Interviewer: The target is a DUF2524 family protein from a Syntrophomonadaceae bacterium: MTVKSRYQKLNQQLYHSSQEAIRTAQQAHNAVTQAQSSLLPQEIQYAEHKVCEALSYLRQVQDQLQNQDIAPEIRQSLKQEESRLMQEYELF

The starting nanobody, numbered sequentially along its chain, is: EVQLVESGGGLVQAGGSLGLSCSASGLEVEVSSMGWYRQAPGKQREFVARIRGFDITEYADTVKGRFTISRDNAKNTVYLQMNSLKPEDTAVYYCSSKNIIGLEYWGQGTLVTVSS

Structure prediction before any mutation:
């Protein structure tokens, strides 16, 4: 297996993980919207955990991209989504 | 029911140190925005420190370098370590929380008196 082939396989795996992290962030946004509508304590707690889960996953994927010169645009997109989630919901 | 209970206030000499605690129930300090505010006699309540997710902290300019906010998620408790205390730090200190939908909760406060 060549070094280039190994990079291509890693890129595909990290691309899928990045897409899933963004999808998890969308789920967190939806949970916050639901909690805002219902005001139920259980739904508020659920939304808080989903946002923390999404932020943790975004950071985990960004750490996996660290020291990899294969997806700088993906790294930027993940950081942007992390910042947007933190800013827009005042959770943190 | 959300409840925030401050403790650790008291009388201390200028230049001394004091640690405040805020025990929480009905919310999880790990996922909440937790903060400390203070109110001196005749003044408006003012921001002191905040801890948010991923241990991101923020401090009022008047306390930077002297105060440290932290939390223990297992004990569901937030702390304010106050060092190099000055008489102008004399106030009632309040623990606060803000949840993801913007609802705020407040403790009853603990008095800190710094004598010269």
């Amino acid at each position: 297996m060549t070094v280039k082939s190994r990079y291509q396989k890693l890129n595909q795996q990290l691309y899928h993980s990045s897409q899933e992290a963004i999808r998890t962030a969308q789920q967190a946004h939806n949970a916050v919207t639901q909690a805002q509508s219902s005001l139920l304590p259980q739904e508020i707690q659920y939304a808080e955990h989903k946002v923390c889960e999404a932020l943790s996953y975004l950071r985990q994927v960004q750490d996996q991209l660290q020291n990899q010169d294969i997806a700088p645009e993906i790294r930027q997109s993940l950081k942007q989504e992390e910042s947007r989630l933190m800013q827009e919901y005042e959770l943190f | 029911e959300v409840q925030l209970v401050e403790s650790g206030g008291g009388l201390v000499q200028a230049g001394g140190s004091l640690g405040l605690s805020c025990s929480a129930s009905g919310l999880e300090v790990e996922v909440s925005s937790m903060g400390w505010y203070r109110q001196a006699p005749g003044k408006q309540r003012e921001f002191v420190a905040r801890i948010r997710g991923f241990d991101i902290t923020e401090y009022a300019d008047t306390v930077k370098g002297r105060f440290t906010i932290s939390r223990d998620n297992a004990k569901n408790t937030v702390y304010l370590q106050m060092n190099s205390l000055k008489p102008e730090d004399t106030a009632v200190y309040y623990c606060s929380s803000k949840n993801i939908i913007g609802l705020e909760y407040w403790g009853q406060g603990t008095l800190v008196t710094v004598s010269s």

Every structure and outcome here comes from a computer prediction, not a measurement.

What does V31→Y do in the binder's CDR1?

Designer: It is predicted to be tolerated, with no real gain, so the starting design remains the current lead. Valine rests against target E48, H49 and C52, while tyrosine keeps only H49. Binder F54 picks up target C52, but the contacts don't clearly explain the even result.

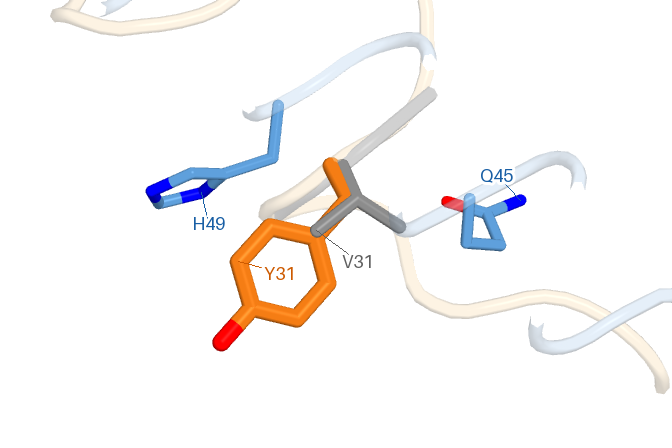
V31→Y beside target Q45 and H49, with the old side chain gray, the new one orange and target residues blue. Only one of the repeated predictions is pictured each time, with dashes for its possible hydrogen bonds; a bond that most other predictions lack is treated as absent in the text.

Interviewer: What about I100→D, in CDR3?

Designer: That is a large predicted loss. Isoleucine nestles among target V32, E48, V51 and L91, and its backbone hydrogen-bonds to E48. With aspartate, the binder has no reliable placement. A negative charge probably suits neither the hydrophobic residues nor the glutamate.

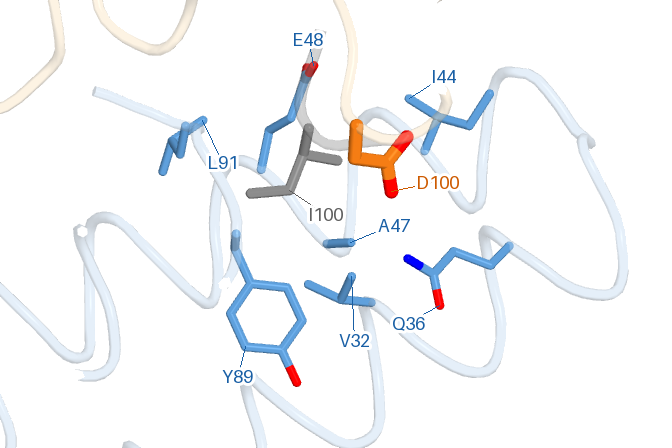
I100→D overlaid on the earlier pose, near target V32, E48 and L91.

Interviewer: And the opposite charge, I100→R?

Designer: It is strongly disfavored by the calculation too, and no convincing complex emerges. Arginine could in principle pair with target E48, but this site seems to need a nonpolar side chain.

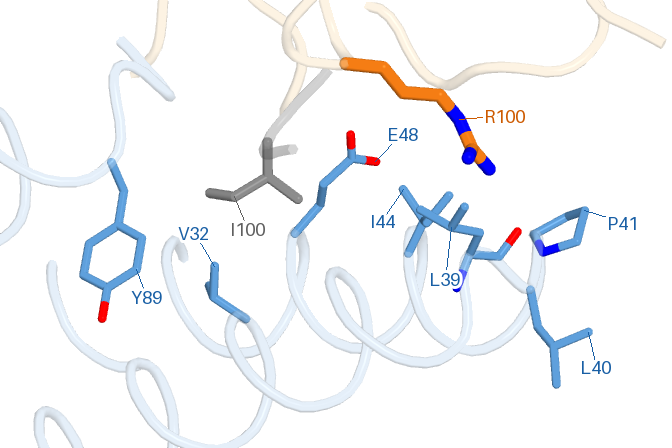
I100→R overlaid on the earlier pose, near target V32, I44 and E48.

Interviewer: How does N99→F fare next door?

Designer: Predicted affinity is far lower. The asparagine lies against target I44, whereas the variant cannot be placed with confidence. A ring might seem a good partner for isoleucine, but there may be too little room.

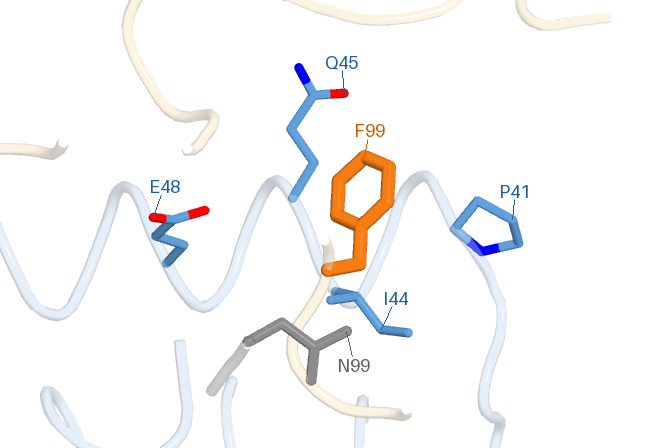
N99→F with target P41, I44, Q45 and E48.

Interviewer: What happens with S32→N, in CDR1?

Designer: It underperforms in silico. Serine only grazes target E48 and L91. The variant's binding mode is uncertain, so the contacts leave this loss unexplained.

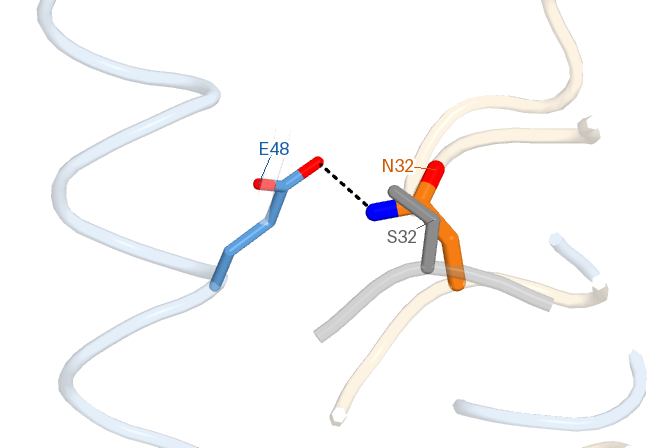
S32→N beside target E48.

Interviewer: And S32→R?

Designer: This is predicted to be advantageous and becomes the current lead. Where serine hardly reached, arginine lies against target E48 and F92 and forms a salt bridge with E48. Its length and positive charge probably account for the gain. Other contacts adjust too: binder F54 trades target R59 for C52 and Y89, while binder I100 and I101 lose target V51 and A35, respectively.

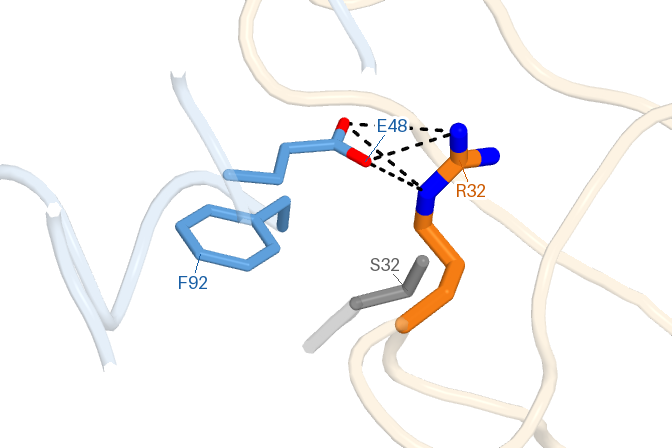
S32→R with target E48 and F92.

Interviewer: With R32 carried forward, what does V31→F do?

Designer: It is predicted to be very damaging. Valine now touches target E48, H49 and F92. Phenylalanine exchanges these for contact with C52 and a backbone hydrogen bond to Y89, and binder E28 loses its hydrogen bond to target Q45. Since tyrosine is tolerated in the starting design, size alone is no explanation; the neighboring arginine may make a ring harder to accommodate.

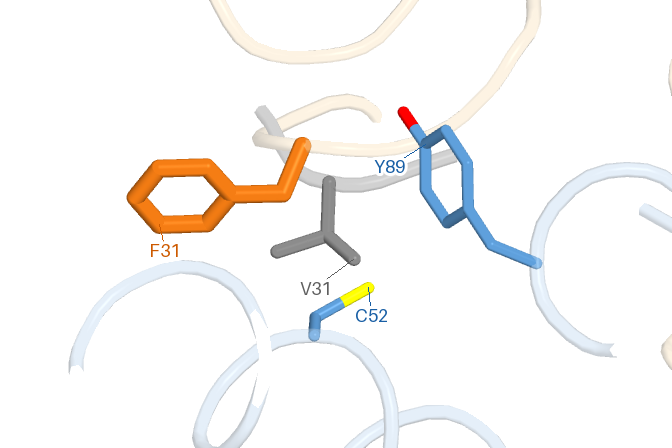
V31→F near target C52 and Y89, with the old binder overlaid on the new pose.

Interviewer: What about F54→S, in CDR2?

Designer: The calculation strongly disfavors it. Phenylalanine covers target C52, L55, S56 and Y89, and with serine no dependable pose appears. A small polar group presumably cannot cover that largely hydrophobic patch.

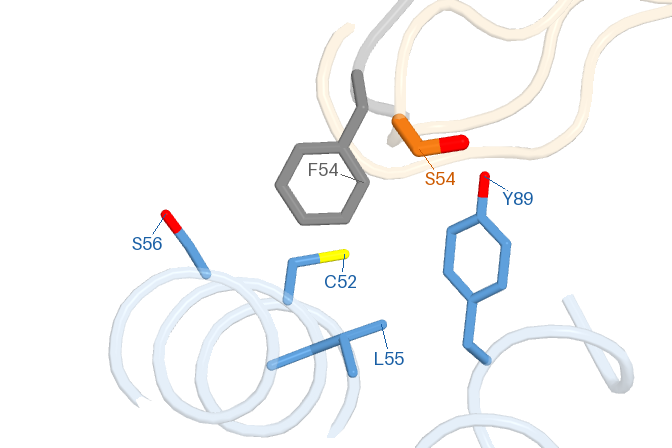
F54→S overlaid on the earlier pose, near target C52, L55, S56 and Y89.

Interviewer: How does I100→V compare, in CDR3?

Designer: It underperforms by a wide margin in silico. Valine keeps the backbone hydrogen bond to target E48, still touches E48 and L91, and adds Y89, but loses V32 and F92. This suggests that isoleucine's reach matters as well as its nonpolar character.

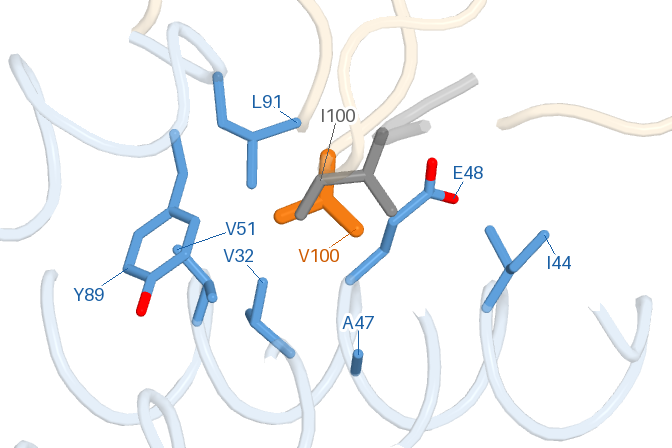
I100→V among target V32, E48, Y89 and L91.

Interviewer: What does V31→P do in CDR1?

Designer: It outperforms the current lead in silico and replaces it, so P31 and R32 both carry forward. Proline retains valine's contacts with target E48, H49 and F92 and adds C52. Binder E28 now bonds to target Q45 through a backbone hydrogen bond. Proline's compact ring restricts the backbone, which may hold the loop in a shape that fits the target helix.

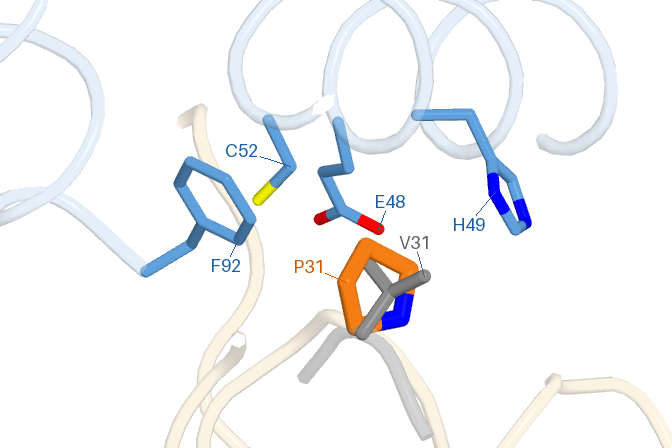
V31→P with target E48, H49, C52 and F92.

Interviewer: And E28→N, in the same loop?

Designer: Predicted affinity is much lower. Glutamate leans on target Q45, with a backbone hydrogen bond there and another hydrogen bond to H49. Asparagine makes no lasting contact, and binder P31 also loses H49. The shorter, neutral side chain probably lacks the reach or charge to hold that histidine.

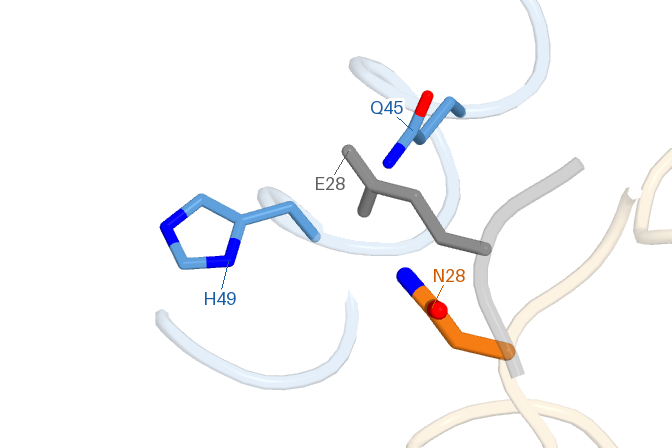
E28→N with target Q45 and H49.

Interviewer: What comes of F54→Y, in CDR2?

Designer: A large predicted loss. Tyrosine keeps target C52 and S56 but gives up L55 and Y89 for E53, and contacts in the binder's CDR1 are lost too. The added hydroxyl may draw the ring away from its hydrophobic partners toward more polar surroundings.

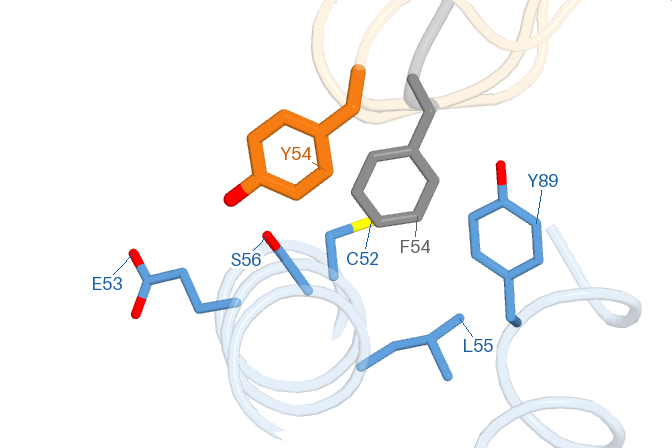
F54→Y among target C52, E53, L55, S56 and Y89.

Interviewer: How about R32→Y, in CDR1?

Designer: It is predicted to be highly damaging. Tyrosine meets target Q45 instead of E48, so the salt bridge disappears, and binder E28 lets go of target Q45 and H49. That fits the idea that a positive charge here helps anchor the loop.

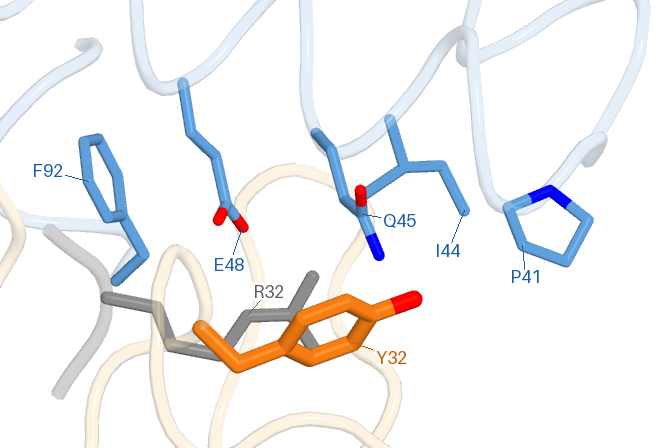
R32→Y with target I44, Q45, E48 and F92.

Interviewer: And P31→E?

Designer: Predicted affinity is lower. Glutamate hydrogen-bonds to target H49 and still touches C52, but loses E48 and F92. Binder E28 loses its own bond to H49, so the glutamates may be competing. An acid near target E48 could also be repelled.

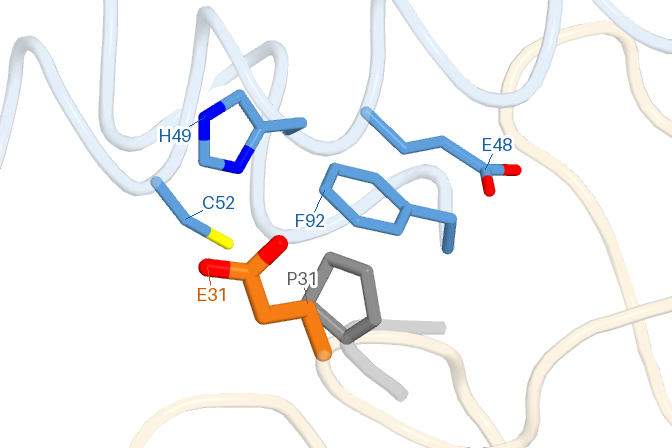
P31→E with target E48, H49, C52 and F92.

Interviewer: What does L27→T do, earlier in CDR1?

Designer: It is heavily disfavored by the calculation. Leucine merely brushes target Q45, and threonine has no consistent contact. Yet the binder shifts, and its E28 loses target Q45 and H49. The direct contacts explain little; leucine may support the loop's shape.

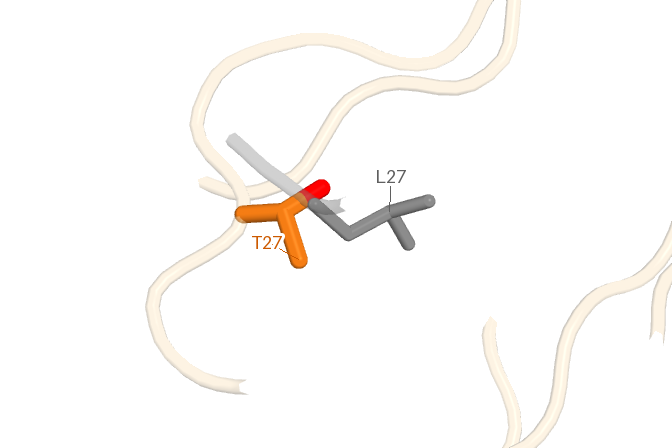
L27→T, with the old binder overlaid on the new pose and no target residue near enough to draw.

Interviewer: What about N99→Y, in CDR3?

Designer: It underperforms badly in silico. Asparagine sits against target I44, while the tyrosine variant has no trustworthy pose. As with phenylalanine, the ring may be too bulky, and a hydroxyl offers no rescue.

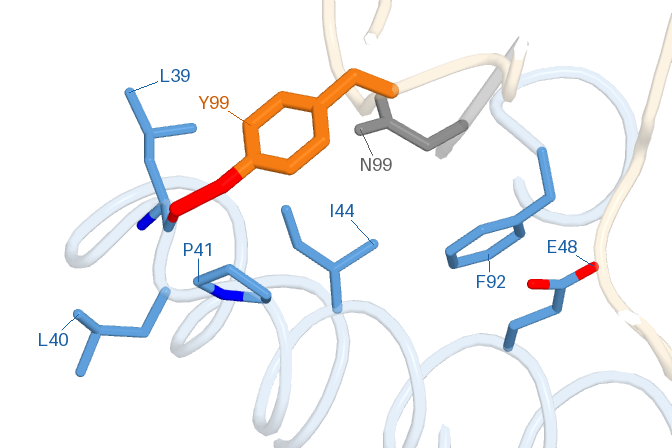
N99→Y near target L39, P41, I44 and E48.

Interviewer: And E30→D, in CDR1?

Designer: The predicted loss is large. Glutamate only skims target H49, and aspartate keeps the charge but finds no stable partner. The binder repositions, and its E28 again loses target Q45 and H49. So faint an original contact doesn't explain this, and the effect may be indirect.

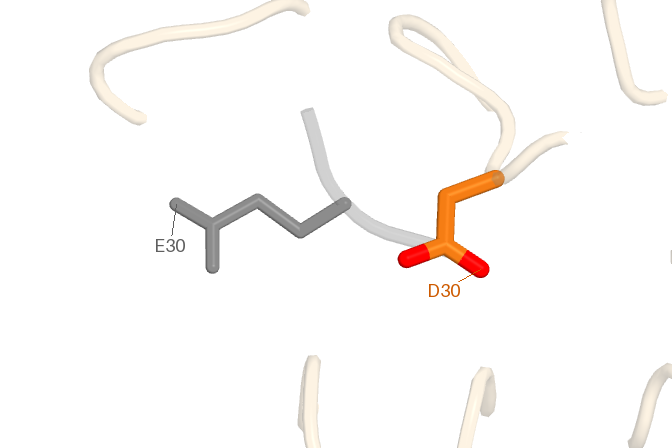
E30→D, with the old binder overlaid on the new pose and no target residue near enough to draw.

Interviewer: Which design is best overall?

Designer: The one carrying V31→P/S32→R. It far outperforms the start in silico, though its modelled interface is only moderately confident. Its sequence is: EVQLVESGGGLVQAGGSLGLSCSASGLEVEPRSMGWYRQAPGKQREFVARIRGFDITEYADTVKGRFTISRDNAKNTVYLQMNSLKPEDTAVYYCSSKNIIGLEYWGQGTLVTVSS

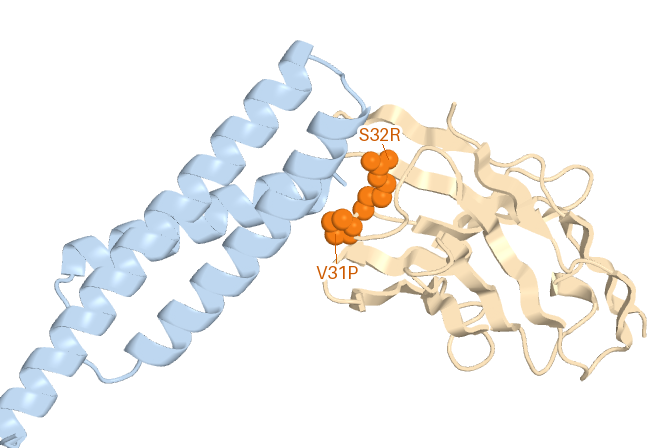
The final complex, with the target pale blue, the binder pale orange and the V31→P/S32→R side chains as orange spheres.

Interviewer: What does this target want from a binder?

Designer: The predictions favor polar anchors alongside closely fitted hydrophobic side chains on a mostly helical surface. In CDR1, that means glutamate at 28 for target Q45 and H49, compact proline at 31 against target E48, H49, C52 and F92, and long, positive arginine at 32 for the salt bridge to target E48.

In CDR2, they favor phenylalanine at 54 over target C52, L55, S56 and Y89. In CDR3, they favor isoleucine at 100, reaching target V32, E48, L91 and F92, and asparagine over an aromatic ring at 99. Binder R52, G53 and I101 also make contacts, though no variant tests them.

The calculations argue against charge or a shorter side chain at binder position 100, hydroxyl groups at 54, asparagine at 28, asparagine or tyrosine at 32, and phenylalanine or glutamate at 31 alongside R32. They also favor keeping binder L27 and E30, where changes disturb the modelled pose even though these residues scarcely meet the target.